Nanobody design against a Cellulomonas lactococcin 972 family bacteriocin

The target was a lactococcin 972 family bacteriocin from Cellulomonas, possibly a single domain of it: MHSRRTITTLTLSAALALGGLTAATPAQAYDYLHDGVRIRSEPYTYAGVVGAGYPGQGAERLGLRQGSTYSYSNQWGTGTSSLWARNRNLVTGAVGWSGSFLIS

The starting binder was a nanobody, numbered sequentially along its chain: QVKLEESGGGLVQAGRSLRLSCAASEHFSRFSHIGWFRQAPGKERESVAVILVDDGETSYADSVKGRFTISRDNAKKTLYLQMNSLKPEDTAVYYCAALTPGIGPKTSWGQGTQVTVSS

In silico complex, binder last:
């Protein structure tokens, strides 16, 4: 049930980088499905890049939104989608939007 | 240990239909992705259709769009692939797959079921 995107806006930061702020209640962690998954300021392919995700870093899913059409290609398929996931990179703390098919 | 078991494959004439089933040992809420892959002789395994479990969104390979439909029954822990208007090019071993989320996510595979489409 916790993975059903009932969005609890946890006031989260990279707790270790900020002197001990507790980031998240333990929830299902996700991950980036390929190197250099862009994390954007808005769910659009033209939006500025605020970070990147790499397999092994982990991601917290924070919400879903329809946005611009993006292409994806990974082991689970090649195609297009307009579904974006708001996410937080668990290593870097970057928060933004990535194509939902690019996160586990 | 996640177990996936496919059934429903067989020999079928071009233009006809088959429905594949995949029984899972775990409830689908434990996965982030569930889907069907296929491997034809001499070719690499390719994705056919996938469901993002929490999102409900589906994705299809271009070669099967409009002909194949992925669906699921959560209560029965069963994934389906309805394959209509079958072509000889659809001949392959079809595999059910599920992605367990987490850092370093793990894909579990079924043993596969053969689909052979004759002219």
């Amino acid at each position: 049930m916790h993975s059903r995107r009932t969005i609890t806006t946890l006031t989260l930061s990279a707790a270790l980088a900020l002197g001990g702020l507790t980031a998240a209640t333990p929830a299902q962690a996700y991950d980036y499905l390929h190197d250099g998954v862009r994390i954007r300021s808005e769910p659009y392919t033209y939006a500025g890049v605020v970070g990147a995700g790499y397999p092994g870093q982990g991601a917290e899913r924070l919400g879903l939104r329809q946005g611009s059409t993006y292409s994806y290609s990974n082991q689970w398929g090649t195609g297009t989608s307009s579904l974006w996931a708001r996410n937080r990179n668990l290593v870097t703390g970057a928060v933004g939007w990535s194509g939902s098919f690019l996160i586990s | 240990q996640v177990k996936l078991e496919e059934s429903g494959g067989g020999l079928v004439q071009a233009g006809r239909s088959l429905r594949l089933s995949c029984a899972a040992s775990e409830h689908f809420s434990r996965f982030s992705h569930i889907g069907w892959f296929r491997q034809a002789p001499g070719k690499e395994r390719e994705s056919v259709a996938v469901i993002l479990v929490d999102d409900g969104e589906t994705s299809y390979a271009d070669s099967v769009k409009g002909r194949f439909t992925i669906s699921r029954d959560n209560a029965k822990k069963t994934l389906y692939l309805q394959m209509n208007s079958l072509k000889p090019e659809d001949t392959a071993v079809y595999y059910c797959a599920a992605l367990t989320p987490g850092i370093g996510p793990k894909t579990s595979w079924g043993q596969g079921t053969q689909v052979t489409v004759s002219s």

All structures and binding outcomes described here came from computational prediction rather than measurement.

Round 1 made two mutations in the binder's CDR1, S to I at position 32 and G to D at position 35. S32 had rested against target S104, and G35 had grazed target W76. Predicted affinity fell steeply, and both were dropped. The variant could not be placed on the target reliably, so its contacts are unknown. A charged side chain beside the tryptophan may have been costly, but neither mutation was tested alone.

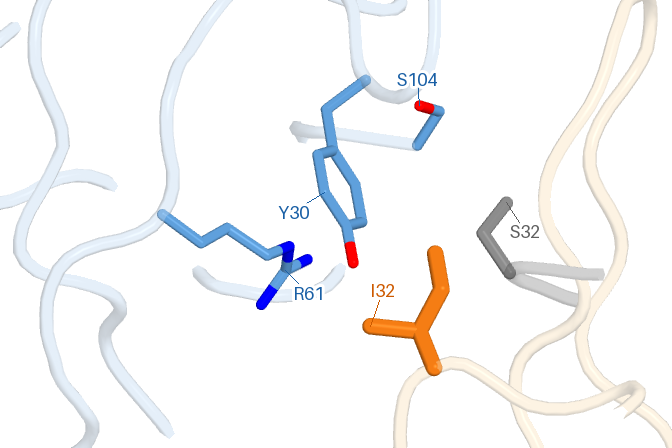
S to I at position 32 near target Y30, R61 and S104, with the old side chain gray, the new one orange and target residues blue. Only one of the repeated predictions is pictured each time, with dashes for its possible hydrogen bonds; the text counts only contacts that most of the models share.

Round 2 changed CDR2, with D to S at position 54 and D to E at position 55. D54 had formed a salt bridge with target R5 and a hydrogen bond with target Y30, while D55 lay against target L83. The pair seemed to help predicted binding and was carried forward. S54 only brushed target R61, but the longer E55 formed a salt bridge with it, contacted target L64 and L83, and hydrogen-bonded to target S104. Either that extra reach or the removal of the charge at 54 could have helped.

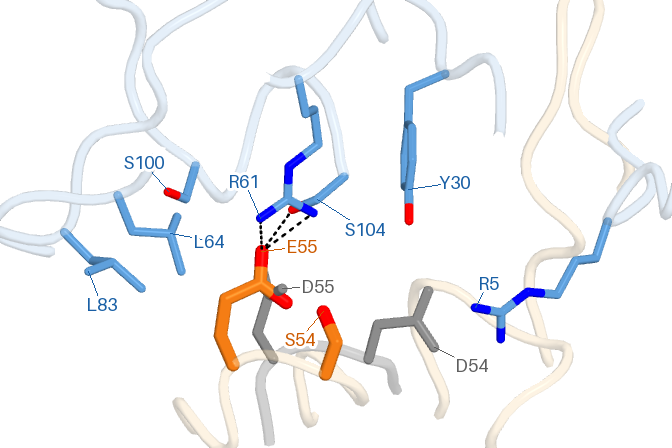
D to S at position 54 and D to E at position 55, with target R5, Y30, R61, L64, L83 and S104.

Round 3 tried R to G at position 30, a CDR1 site with no lasting contact with the target. This yielded a binder predicted to grip more firmly than the best design so far, and it was kept. The glycine made no stable contact either, and framework residue S47 lost its hydrogen bond to the backbone of target W76. The contacts did not explain the gain, though glycine may have let the loop settle more comfortably.

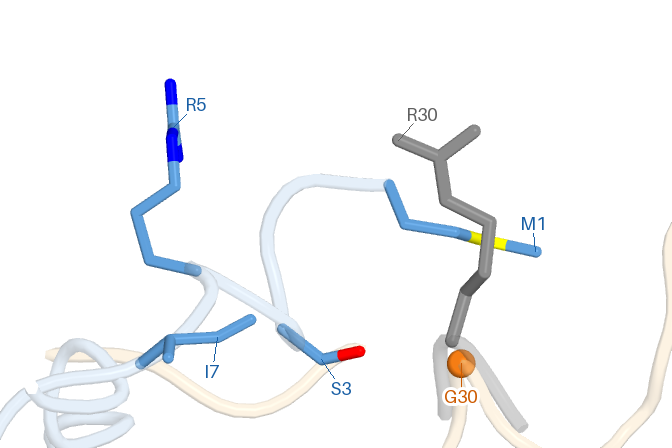
R to G at position 30, with target M1, S3, R5 and I7.

Round 4 combined L to M at position 52 in CDR2 with T to V at position 107 in CDR3. L52 had leaned on target S100 and F101, and T107 both touched and hydrogen-bonded to target W76. The mutations were expected to weaken the complex greatly and were discarded. M52 was left skimming target R61, and binder S32 lost target S104. V107 still touched W76 but had no hydroxyl for the hydrogen bond. Either mutation could have been responsible.

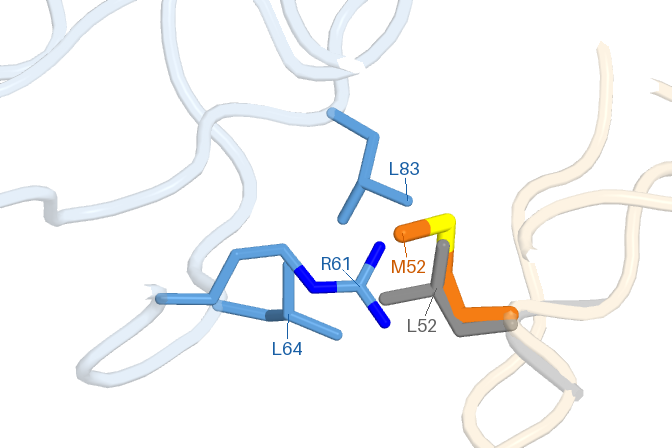
L to M at position 52, with the old binder laid onto the new pose and target R61, L64 and L83 shown.

Round 5 tested E to Y at position 55, where the glutamate paired with target R61 and contacted target L64 and L83. Modelled binding was diminished, so the glutamate stayed. Y55 retained only L83. Binder F37 and S47 gained contacts around target Q75 and W76, while binder V50 lost target F101 and T107 lost its hydrogen bond to W76. These scattered changes suggested that the bulky ring had shifted the binder's seating.

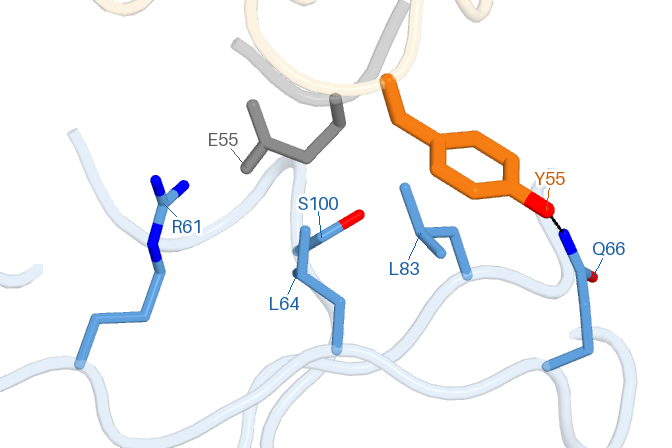
E to Y at position 55, with target R61, L64, Q66 and L83.

Round 6 altered CDR3 with L to M at position 99 and P to S at position 105. L99 had contacted target L33, W76 and S104, and P105 sat against target D31 and S104. The variant was predicted to be a much worse binder than the best design so far and was set aside. M99 kept only W76, S105 had no lasting contact, and binder G104 lost its backbone hydrogen bond to D31. Despite a few new contacts elsewhere, the loop appeared to have loosened, perhaps for want of proline's rigidity.

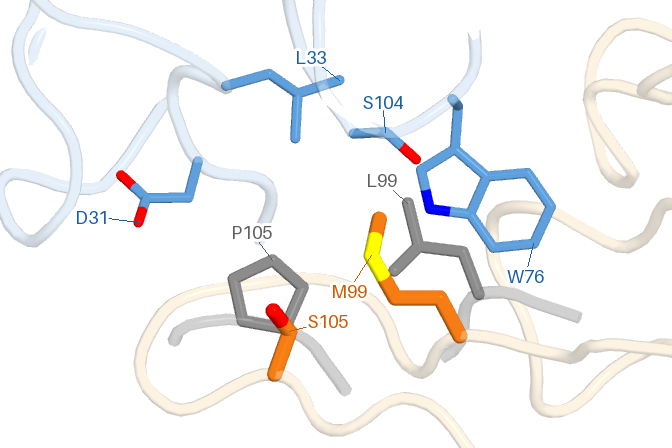
L to M at position 99 and P to S at position 105, with target D31, L33, W76 and S104.

Round 7 replaced the same two residues, which together covered target D31, L33, W76 and S104, using L to D at position 99 and P to I at position 105. Computed affinity dropped sharply, and neither was kept. D99 touched and hydrogen-bonded to W76, I105 contacted only L33, and binder T107 lost W76 altogether. The new hydrogen bond probably could not repay burying a charge and removing the proline.

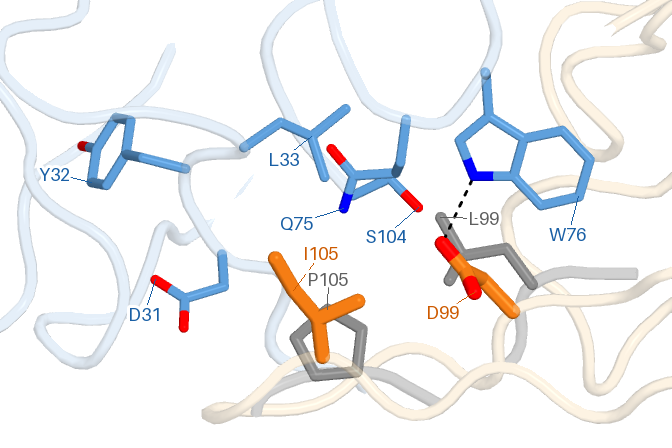
L to D at position 99 and P to I at position 105, with target D31, L33, W76 and S104.

Round 8 introduced A to L at position 97 and L to F at position 99. Both original CDR3 residues lay against target W76, with L99 also reaching target L33 and S104. The pair appeared to hurt predicted binding badly and was dropped. No trustworthy arrangement of the complex emerged. Although both replacements were hydrophobic, their added volume may have filled the space the tryptophan needed.

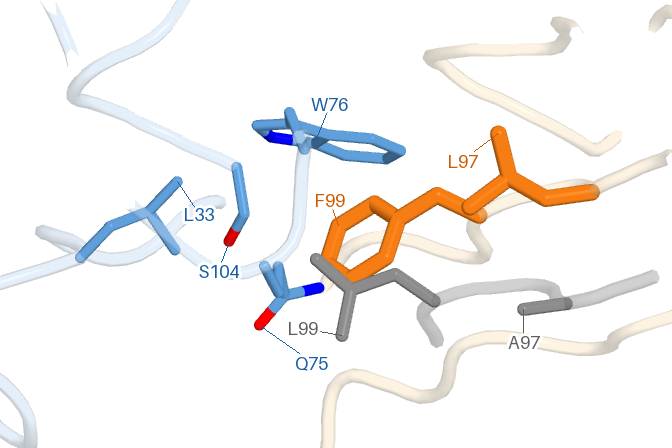
A to L at position 97 and L to F at position 99, with target L33, Q75, W76 and S104.

Round 9 paired G to L at position 35 with A to L at position 97. The binder's glycine had lightly touched target W76, and the alanine sat directly against it. The resulting binder was predicted to hold the target far less firmly and was not kept. Again the binding position was uncertain. Crowding around W76 was the likeliest explanation, without showing which leucine mattered more.

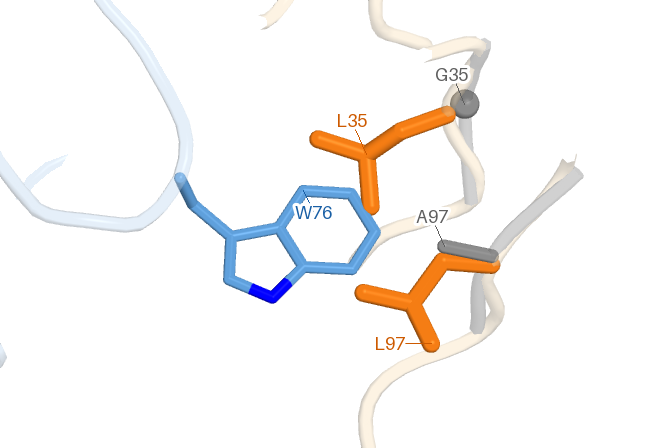
G to L at position 35 and A to L at position 97 beside target W76, with the variant laid onto the earlier design's pose.

Round 10 made G to S at position 30 and I to T at position 34, both in CDR1. G30 had no regular partner on the target, and I34 only grazed target W76. The mutations were expected to weaken the complex and were left behind. Contacts at both sites stayed the same, while binder L99 lost target L33 and S47 regained its bond to the W76 backbone. Any effect was probably indirect, through loop shape or the nanobody's own core.

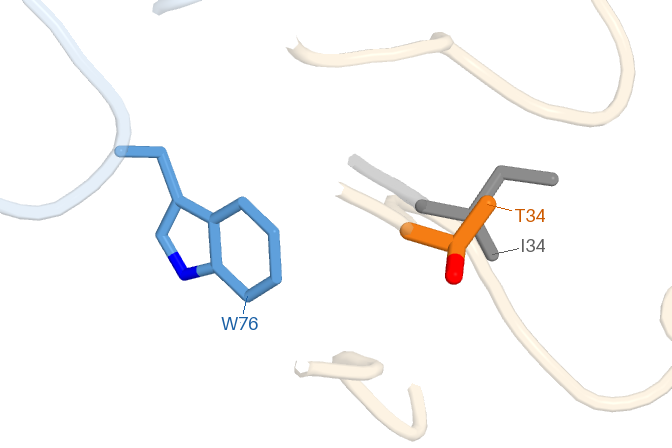
I to T at position 34, with target W76.

Round 11 combined S to W at position 29 in CDR1 with P to A at position 105. S29 had made no consistent contact, whereas P105 rested on target D31 and S104. Predicted binding was greatly diminished, and the pair was discarded. W29 merely brushed target R5, and A105 was left at the edge of contact with D31 and S104. The lost proline was a plausible cause, though this round could not separate the two.

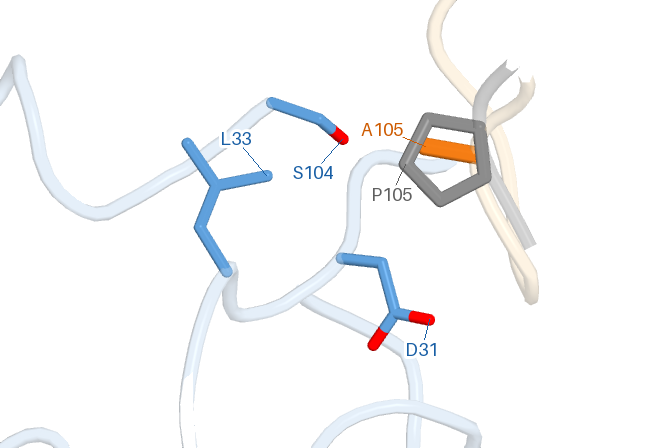
P to A at position 105, with target D31, L33 and S104.

Round 12 tried H to K at position 33 and I to L at position 34. Binder H33 had contacted target W76 and S104 and hydrogen-bonded to the backbone of target F101, while I34 skimmed W76. The variant was predicted to be a better binder and became the best design so far. K33 kept W76 and S104 but bonded to the backbone of target I103 instead, and L34 still just skimmed W76. Binder S32, L52 and L99 lost contact with target S104, S100 and L33, respectively. Lysine's flexible chain may have suited lying along the tryptophan while reaching a backbone carbonyl, but L34 could also have contributed.

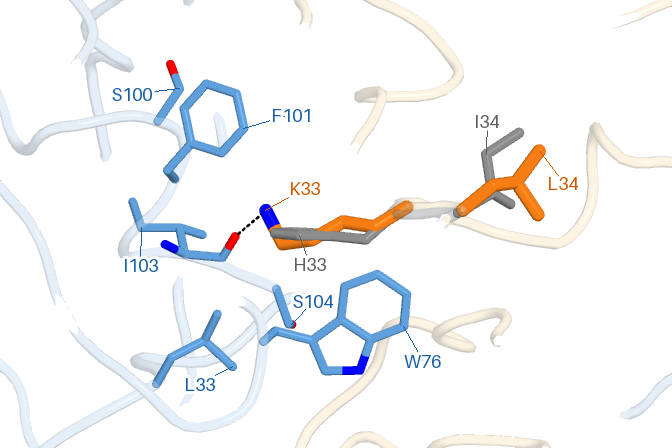
H to K at position 33 and I to L at position 34, with target W76, F101, I103 and S104.

Round 13 made S to G at position 29 and L to I at position 99. S29 had no stable partner, and L99 contacted target W76 and S104. Modelled affinity went down, and both were dropped. G29 also found no partner, and I99 kept W76 but lost S104. Isoleucine branches closer to the backbone and may have fitted less well than leucine, though a more flexible CDR1 could not be excluded as the cause.

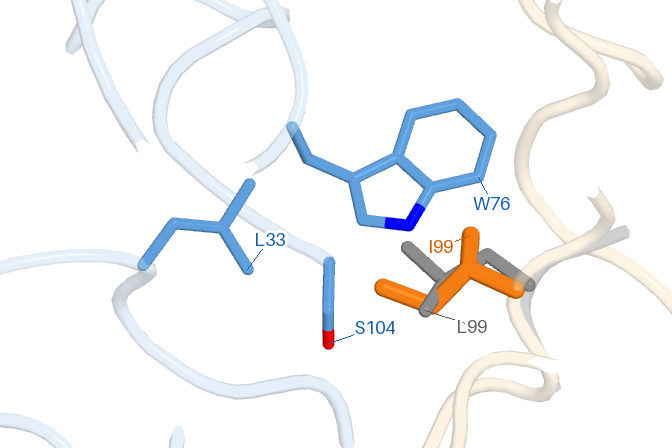
L to I at position 99, with target L33, W76 and S104.

Round 14 tested E to A at position 55, where the glutamate had a salt bridge to target R61 and touched target L64 and L83. The mutation seemed to matter little for predicted binding, and the design kept E55. A55 only grazed the two leucines, while binder S54 gained a hydrogen bond to R61. The salt bridge therefore looked dispensable, perhaps because serine compensated. This pointed to bulk rather than lost charge as the problem in round 5, and cautioned against crediting the salt bridge for round 2.

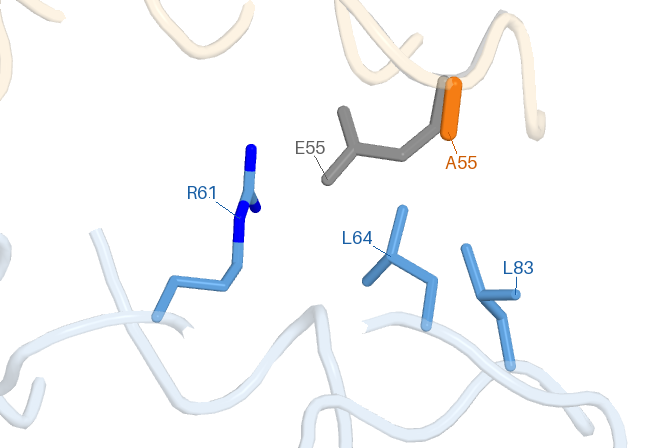
E to A at position 55, with target R61, L64 and L83.

Round 15 combined E to L at position 57 in CDR2 with P to H at position 105. E57 had lain against target L83 and F101, and P105 against target D31 and S104. This gave a binder with a far weaker predicted grip, and it was set aside. L57 kept only F101, and binder V50 lost that residue. H105 retained the proline's partners and added target L33, hinting that contact alone might not replace proline's hold on the backbone, although L57 may have shared the blame.

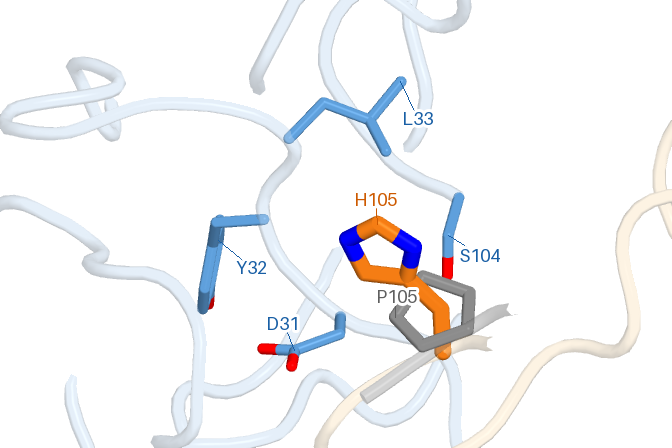
P to H at position 105, with target D31, Y32, L33 and S104.

Round 16 introduced S to L at position 32 in CDR1 and A to M at position 98 in CDR3. S32 had lightly touched target Y30 and S104, and A98 had lightly touched target W76. The pair was expected to weaken the complex substantially and was dropped. L32 made fuller contact with Y30 and S104, while M98 remained marginal. Binder P101 lost Y30 and T107 lost its hydrogen bond to W76, so the larger side chains may have displaced CDR3.

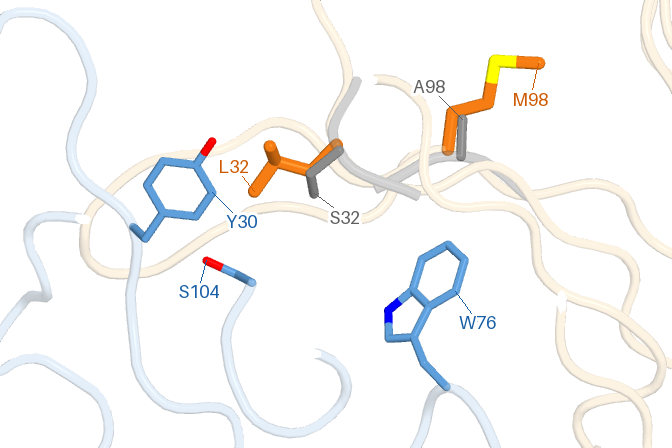
S to L at position 32 and A to M at position 98, with target Y30, W76 and S104.

Round 17 made K to Y at position 33 and A to M at position 97. Both binder residues had contacted target W76, and K33 also touched target S104 and bonded to the backbone of target I103. Computed binding was much diminished, and neither was kept. Y33 hydrogen-bonded to the backbone of target S100 and I103 and touched target F101 and S104, but lost W76. M97 stayed against W76, and binder E55 lost its salt bridge. Crowding near the tryptophan again seemed likely.

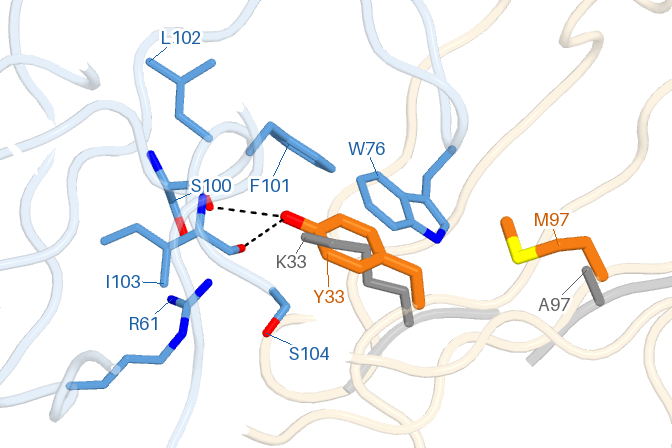
K to Y at position 33 and A to M at position 97, with target W76, S100, F101, I103 and S104.

Round 18 tested P to A at position 105 alone, replacing the ring that sat on target D31 and S104. The variant was predicted to be a far worse binder than the best design so far, so the proline stayed. A105 scarcely reached either residue, binder K33 lost S104, and S47 moved its hydrogen bond from the backbone of target T78 to that of W76. Losing proline was thus enough for a large predicted loss, probably because it both filled this spot and shaped the loop.

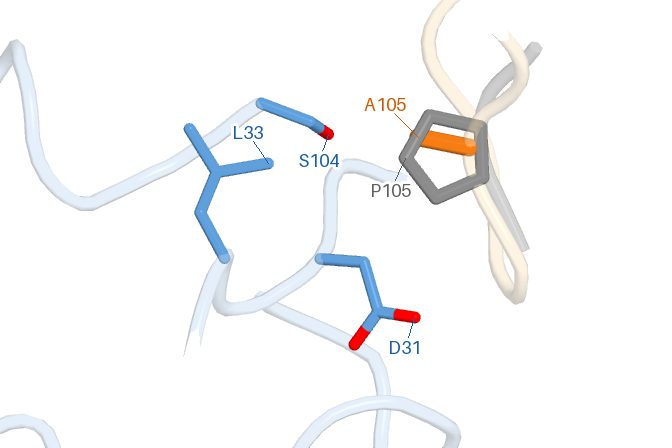
P to A at position 105, with target D31, L33 and S104.

Round 19 paired L to W at position 34 with L to M at position 99. L34 had grazed target W76, and L99 contacted target W76 and S104. Predicted affinity fell a long way, and both were dropped. M99 kept those partners and added target L33, while W34 remained peripheral. Binder K33 lost S104, and S47 again traded target T78 for W76. The contacts explained little, though a tryptophan at 34 may have strained the nanobody's core.

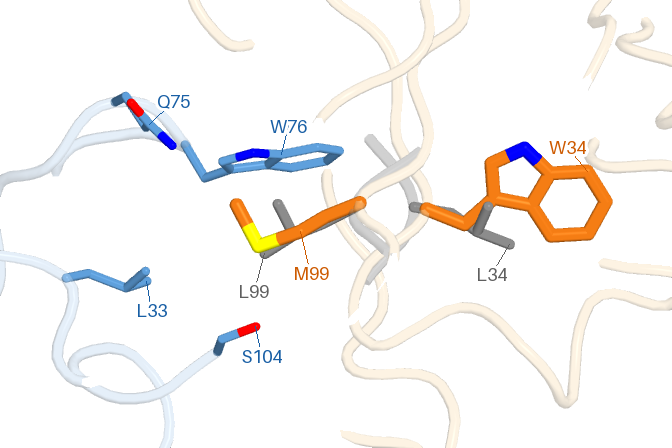
L to W at position 34 and L to M at position 99, with target L33, Q75, W76 and S104.

The best design overall came from round 12 and carried R to G at position 30, H to K at 33, I to L at 34, D to S at 54 and D to E at 55. It was predicted to bind far better than the start, with a confidently modelled interface. Its sequence was: QVKLEESGGGLVQAGRSLRLSCAASEHFSGFSKLGWFRQAPGKERESVAVILVSEGETSYADSVKGRFTISRDNAKKTLYLQMNSLKPEDTAVYYCAALTPGIGPKTSWGQGTQVTVSS

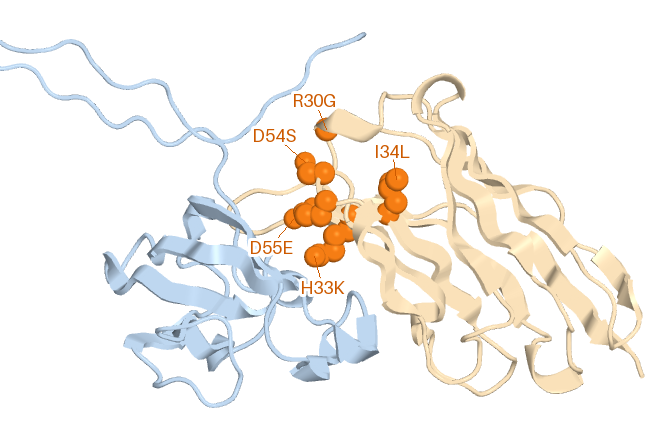
The whole final complex, with the target pale blue, the binder pale orange and side chains that differ from the start as orange spheres.

The predictions favored a close fit around target W76, supplied by binder K33, F37, V50, A97, L99 and the hydrogen-bonding T107. They favored small residues at 35 and 97 and leucine at 99. Every variant that enlarged 35 or 97 or replaced L99 fared worse, although each carried a second mutation. Beside this site, K33 bonded to the backbone of target I103, binder V50, L52, E57 and S59 covered target F101, and S59 bonded to target Y72.

The predictions also favored preserving CDR3 from P101 to P105, where the backbone of binder G102 and G104 bonded to target A29 and D31. Proline at 105 was the clearest requirement. Elsewhere they favored glycine at 30, serine at 32 and a medium-sized aliphatic residue at 34. Near target R61, position 55 accepted glutamate or alanine alongside S54, but was worse with tyrosine. The main things to avoid were added bulk or negative charge around W76, loss of P105, and judging a mutation by its new contacts, since many variants gained some while losing predicted affinity.